# Shaping an Antibody Fv to a HicB Family Antitoxin

The surface covered by the binder in this study was a largely helical patch on a type II toxin-antitoxin system HicB family antitoxin from a Dehalococcoidia bacterium. It joined the N-terminus to a later stretch in which two helices met at a short turn. All structures and binding effects came from computation, and none was measured.

Target sequence: MSEAIEAVVHFKVTVRSVEHEGYWTTKALETGIVTAGPTRDEAEARNGEAHILLVRRVKRLGLVALAEFMDAHRIDYEIGDPALANRSAEQLPLAA

Starting Fv: VH: QVQLVQSGAEVKKPGASVKVSCKASGYTFTNYAISWVRQAPGQGLEWMGVILSSGNTIYAQKLQGRVTMTTDTSTSTAYMELRSLRSDDTAVYYCARSSPRYLYVWGQGTTVTVSS VL: DIQMTQSPSSLSASVGDRVTITCRASEDIYNFLSWYQQKPGKAPKLLIYAASSLHTGVPSRFSGSGSGTDFTLTISSLQPEDFATYYCQQAYGAFTFGQGTKLEIK

Predicted structure:
């Protein structure tokens, strides 16, 4: 369960969203995860959710393992109370 | 052979800082994290924190704000600096090669004495 | 931080005895537990990782068991060289050690 480590992990991923006929796709640079939705907002929301679930699974491997995973993927993160309030237009700020 | 060799003993006054070095040999330095652990006289082991091969750190909550861990990859050396020293910082300070789960290959220890 | 409590704080035993040392975590740490041996004036030495996996070169009389919050280290037939202090360490959160168990041989 996501409760295995008490501290909340705040992180950001960089996304590119592309319109197709009738739907959108969103791809995260750091992880390569692609999601889709009928609107840009929905595709990006699904991308955020996919990353929250991924980070929750990695948290189950312990704090140091999580930190190594984030570093290997070049994901910006903070553990505990957040200073990551600001974002650029191409970043999704997330919490897990 | 994998080896961590630490700098020599230090004697400090309260309020000063100390910086301990830990030189690694016998393995690819950038593949492994380094943890720092201290042990006050007659007391148990206290984990101080870890510096990952990326240079990112996780510090023990008790020491947050007083400790800085760094590396120099060109010399395969890790450093731990503890500031605003108090007498209860008197301890043997160890570096250890850190996996995500355990500490393997320990340095010989560095005695730091803080006396008023 | 996850607190680790060892029991007993010290014990005396004879060569050949079976010795059991326990370690309790303040929250579920699954199998993220290691055991260390430390002799006076020396750095700690890894004995067991992942609760029950014996580190290379460690004698088979050492074994570990448990998961979740309750863990044990067992020495099946105590030898004179096993005089030492033993520590557990959790690796689920920021690492923390138990307070140690001093084993004296008589």

Numbering runs sequentially along each chain. HC and LC mark the binder's heavy and light chains, and residues without a chain label belong to the target. Each variant was built on, and compared with, the incumbent, the best design up to that point. The first incumbent was the starting Fv, which could not be placed reliably on the target.

## 1. HC Ser54 and LC Phe32

Replacing HC Ser54 with Glu and LC Phe32 with Gln was predicted to be harmful. The pair added a charge to CDR-H2 and removed an aromatic ring from CDR-L1. Neither design had a dependable binding mode, so contacts could not explain the loss.

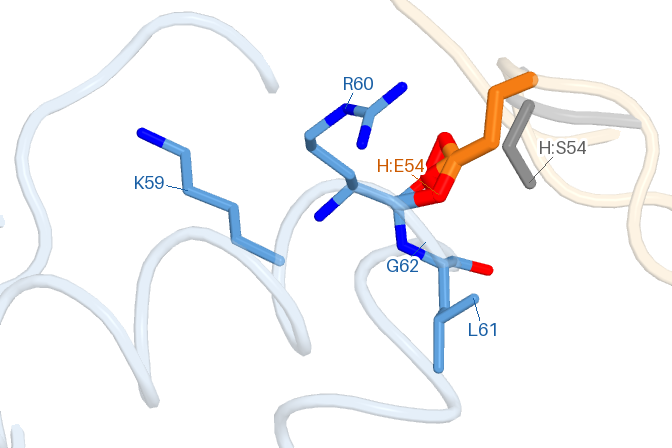
HC Ser54 to Glu near target Lys59 to Gly62, with the old binder laid onto the new pose, the old side chain gray, the new one orange and target residues blue. Each close-up shows one of several predicted models, with close polar atoms joined by dashes; the text goes by what most predictions agree on, which may be fewer bonds.

## 2. LC Tyr30 and LC Ala94

LC Tyr30 to Pro, together with LC Ala94 to Gly, was also predicted to be harmful. Proline restricts a backbone and glycine loosens it, so CDR-L1 and CDR-L3 may have changed shape, but the complex remained too uncertain to tell.

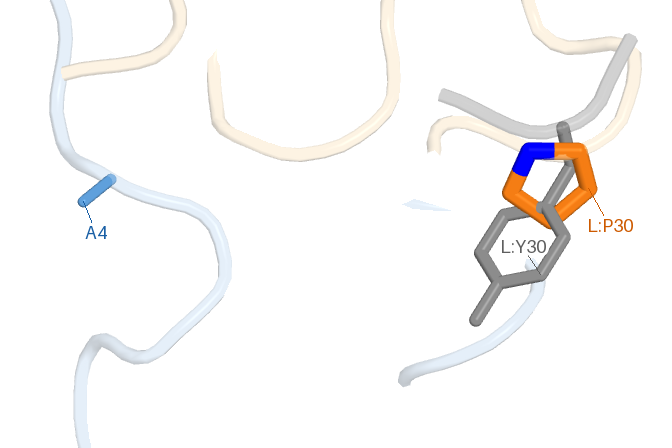
LC Tyr30 to Pro, with target Ala4.

## 3. LC Ala91

Changing LC Ala91 to Ser was predicted to be harmless, with no gain either. The extra hydroxyl in CDR-L3 left the binding mode unresolved, and the starting Fv stayed the incumbent.

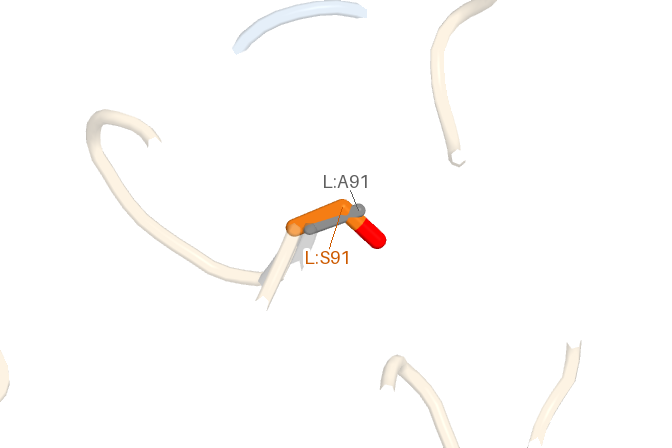
LC Ala91 to Ser, with no target residue near enough to be drawn.

## 4. HC Leu52 and HC Ser99

The combination of HC Leu52 to Phe and HC Ser99 to Arg was predicted to be harmful. It enlarged side chains in CDR-H2 and CDR-H3, but gave no trustworthy contacts from which to infer a cause.

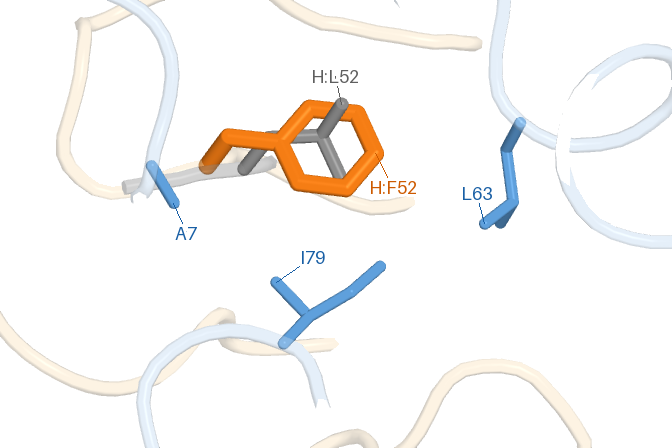
HC Leu52 to Phe near target Ala7, Leu63 and Ile79, with the old binder laid onto the new pose.

## 5. HC Leu52 and HC Asn56

Pairing HC Leu52 to Phe with HC Asn56 to Leu likewise had a harmful predicted effect. A more hydrophobic CDR-H2 did not settle the Fv on the target. HC Phe52 had now appeared in two losses, though never alone.

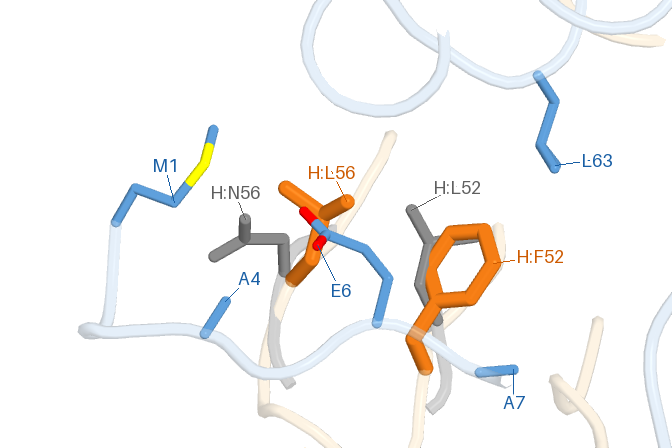
HC Leu52 to Phe and HC Asn56 to Leu near target Met1, Ala4, Glu6, Ala7 and Leu63, with the old binder laid onto the new pose.

## 6. HC Ala33 and LC Tyr92

HC Ala33 to Met with LC Tyr92 to Phe was predicted to be helpful, and the variant became the incumbent. A well-defined interface emerged. HC Met33, in CDR-H1, lay against Val64 and Glu68. LC Phe92, in CDR-L3, rested on Ile5, Arg60 and Gly62 and formed a backbone-to-backbone hydrogen bond with Leu63.

Methionine's longer reach and the loss of tyrosine's hydroxyl both plausibly suited these partly nonpolar surfaces, but their contributions could not be separated.

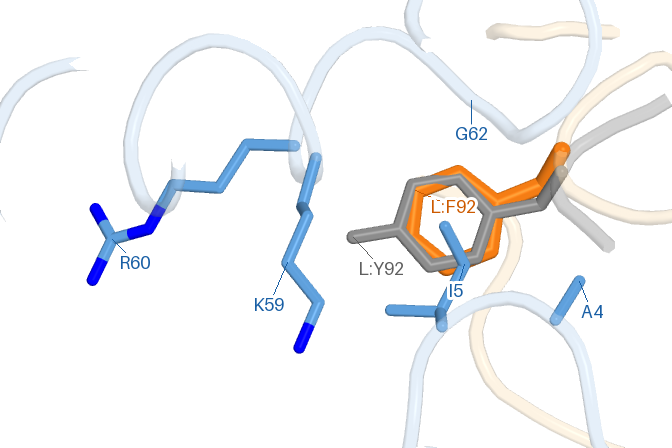
LC Tyr92 to Phe, with target Ala4, Ile5, Lys59, Arg60 and Gly62.

## 7. LC Phe32

The single replacement of LC Phe32 with Asn was predicted to be very helpful and was carried forward. The ring had leaned on Arg60 and Leu61. Asparagine kept the Leu61 contact and hydrogen-bonded to the backbone of Arg60. Carbonyls at the end of a helix often lack partners, which may explain why a short amide served so well.

Elsewhere, HC Val50 met Val64, HC Arg101 met Leu61, and HC Ser53 gained a hydrogen bond to Glu68, while HC Pro100 left Val64. The benefit may therefore have included a better seating of the whole Fv.

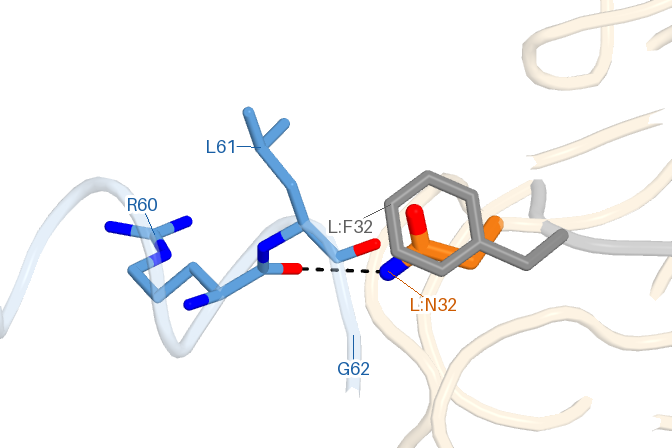
LC Phe32 to Asn, with target Arg60, Leu61 and Gly62.

## 8. HC Ile58

Exchanging HC Ile58 for Tyr was predicted to be harmful. This CDR-H2 isoleucine had covered Leu63 and Val64, whereas tyrosine touched Ala67 and hydrogen-bonded to Tyr77. The new bond apparently did not repay the lost hydrophobic packing.

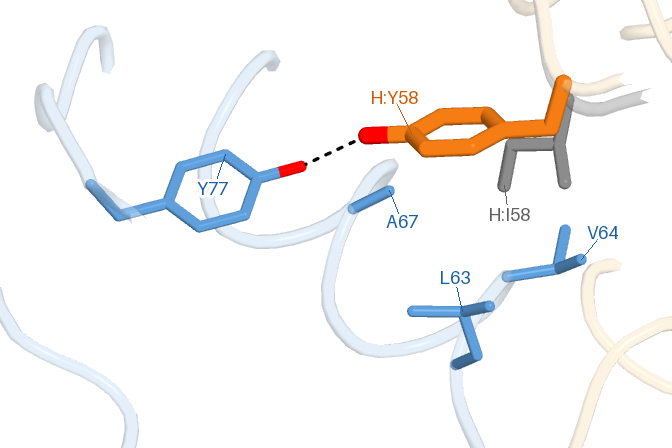
HC Ile58 to Tyr, with target Leu63, Val64, Ala67 and Tyr77.

## 9. HC Arg101

For HC Arg101 to Val, in CDR-H3, the predicted effect was harmful. Arginine had lain against Leu61, which valine only grazed. LC Asn32 also lost Leu61 and HC Ser53 lost a bond to Glu68, although HC Pro100 regained Val64. Arginine's long aliphatic stem probably supplied a reach that valine lacked.

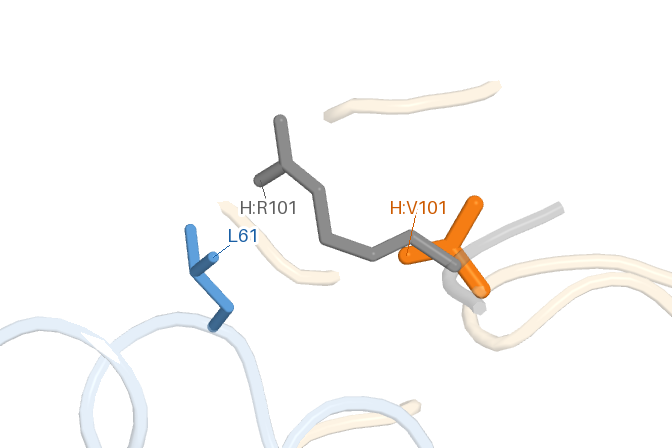
HC Arg101 to Val, with target Leu61.

## 10. HC Leu52

HC Leu52 to Thr was predicted to be harmful. Leucine's contact with Ala67 gave way to a hydrogen bond with Asp71, and HC Asn56 came to rest against Asp71 too. A bond to a carboxylate that water can already satisfy may have been worth less than covering the alanine.

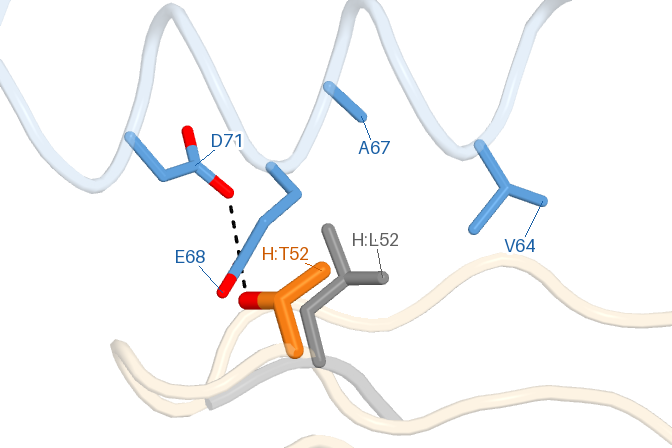
HC Leu52 to Thr, with target Val64, Ala67, Glu68 and Asp71.

## 11. LC Gly93 and LC Phe95

Introducing Leu at both LC Gly93 and LC Phe95 was predicted to be very harmful. The glycine had only brushed Ser2 and Leu63, and its successor pressed on Met1 and Ile5. LC Leu95 scarcely reached Val64, which the ring had covered, and HC Ile58 lost Leu63.

New HC Pro100 contacts with Val64 and Glu68 did not compensate, nor did the separation of LC Glu27 from the like-charged Glu6. Crowding at LC 93, thinner packing at LC 95, or both could have been responsible.

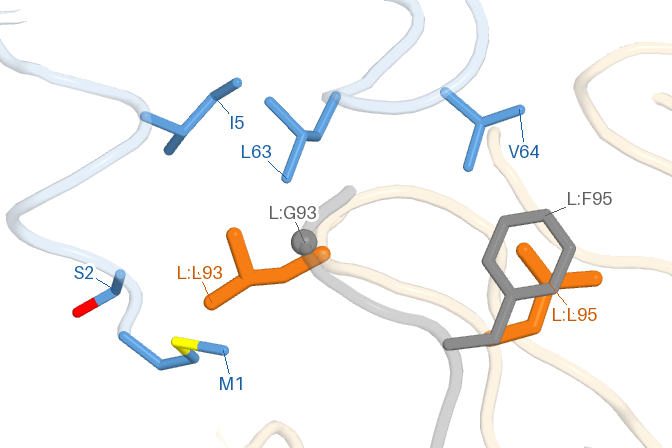
LC Gly93 to Leu and LC Phe95 to Leu, with target Met1, Ser2, Ile5, Leu63 and Val64.

## 12. HC Leu52 and LC Phe95

A variant carrying HC Leu52 to Asn and LC Phe95 to Leu was predicted to be harmful. HC Asn52 traded the Ala67 contact for hydrogen bonds to Glu68 and Asp71, and LC Leu95 again fell short of Val64. HC Pro100 gained Val64 and Glu68, but HC Met33 and HC Ser53 lost interactions with Glu68, and HC Ser54 left Asp71. As in variant 10, polar bonds seemed a poor substitute for nonpolar packing, though neither replacement could be blamed alone.

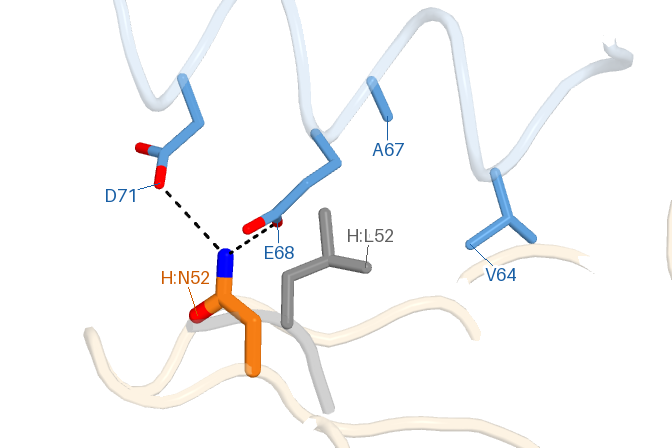
HC Leu52 to Asn, with target Val64, Ala67, Glu68 and Asp71.

## 13. LC Glu27 and LC Phe92

Together, LC Glu27 to Ala and LC Phe92 to Leu were predicted to be harmless but no improvement, so the incumbent stood. Alanine removed a negative charge near Glu6 from CDR-L1 and made no lasting contact. Leucine lost Gly62 but kept Ile5, Arg60 and the backbone bond to Leu63. HC Pro100 gained Val64, while HC Ser53 lost a bond to Glu68. Either the changes mattered little or they offset one another.

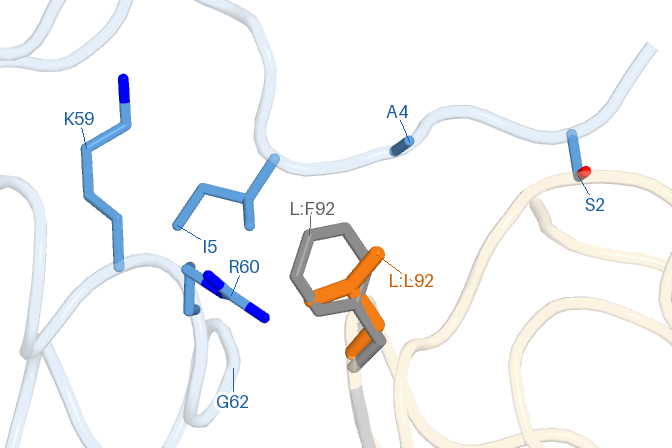
LC Phe92 to Leu, with target Ser2, Ala4, Ile5, Lys59, Arg60 and Gly62.

## 14. LC Gly93 and LC Ala94

The predicted effect of LC Gly93 to Pro with LC Ala94 to Val was severely harmful. Both original residues had made only glancing contacts. Proline now touched Ile5 and formed a backbone hydrogen bond with Leu63, and valine lay against Leu63. However, the Fv shifted, LC Phe92 lost its own backbone bond to Leu63, and LC Glu27 moved away from Glu6. Both variants lacking LC Gly93 had fared very poorly, suggesting a need for smallness or flexibility there, although each carried a second replacement.

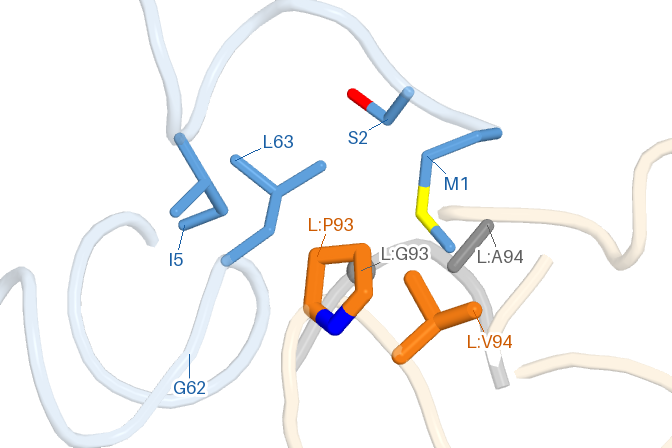
LC Gly93 to Pro and LC Ala94 to Val, with target Met1, Ser2, Ile5, Gly62 and Leu63.

## 15. HC Ser53 and LC Ala91

Combining HC Ser53 to Thr with LC Ala91 to Ser was predicted to be helpful and gave a new incumbent. In CDR-H2, threonine preserved serine's backbone and side-chain hydrogen bonds to Glu68 and added packing against it, presumably through its methyl group. LC Ser91, like alanine, only skimmed Leu61, Gly62 and Leu63.

The contacts pointed toward the threonine, but the neutral result for LC Ser91 in variant 3 came from a design with no settled binding mode, so the credit remained uncertain.

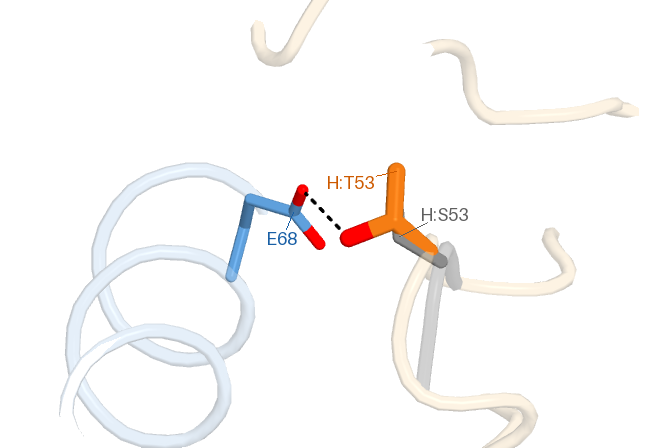
HC Ser53 to Thr, with target Glu68.

## 16. LC Phe95

LC Phe95 to Trp was predicted to be harmless, though it offered no advantage and was not kept. Both rings lay against Val64, so phenylalanine was apparently large enough already.

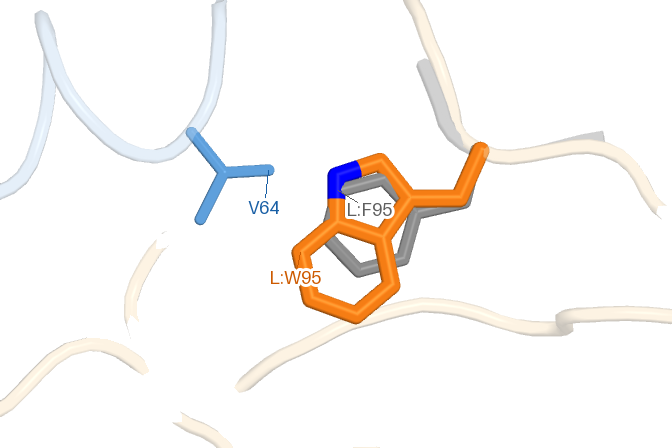
LC Phe95 to Trp, with target Val64.

## What the predictions favored

Variant 15 was the best overall, predicted to be far better than the start and modelled with a well-defined interface. It carried HC Met33, HC Thr53, LC Asn32, LC Ser91 and LC Phe92.

Final Fv: VH: QVQLVQSGAEVKKPGASVKVSCKASGYTFTNYMISWVRQAPGQGLEWMGVILTSGNTIYAQKLQGRVTMTTDTSTSTAYMELRSLRSDDTAVYYCARSSPRYLYVWGQGTTVTVSS VL: DIQMTQSPSSLSASVGDRVTITCRASEDIYNNLSWYQQKPGKAPKLLIYAASSLHTGVPSRFSGSGSGTDFTLTISSLQPEDFATYYCQQSFGAFTFGQGTKLEIK

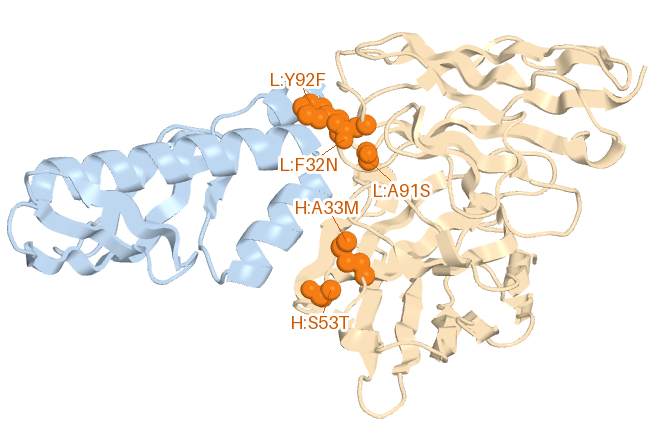
The final complex, with the target pale blue, the binder pale orange and side chains that differ from the start as orange spheres.

The predictions favored nonpolar cover over the target's hydrophobic residues. HC Met33, HC Val50, HC Ile58 and an aromatic ring at LC 95 surrounded Val64, with HC Ile58 also covering Leu63. HC Leu52 covered Ala67, HC Pro100 met Ala65, and the long HC Arg101 reached Leu61. LC 92 carried a hydrophobic side chain against Ile5 and Arg60, the latter also contacted by LC Tyr30.

Polar groups were favored where they accompanied this packing. The clearest case was the short amide of LC Asn32, bonded to the Arg60 backbone. The backbone of LC 92 paired with Leu63, HC Thr53 bonded to Glu68, HC Ser54 and HC Asn56 to Asp71, and LC Glu27 to Ser2.

The predictions disfavored trading packing for hydrogen bonds at HC 52 or HC 58, and shortening HC 101. Less certainly, because these replacements came only in pairs, they also disfavored shrinking LC 95 and adding bulk or rigidity at LC 93 and LC 94.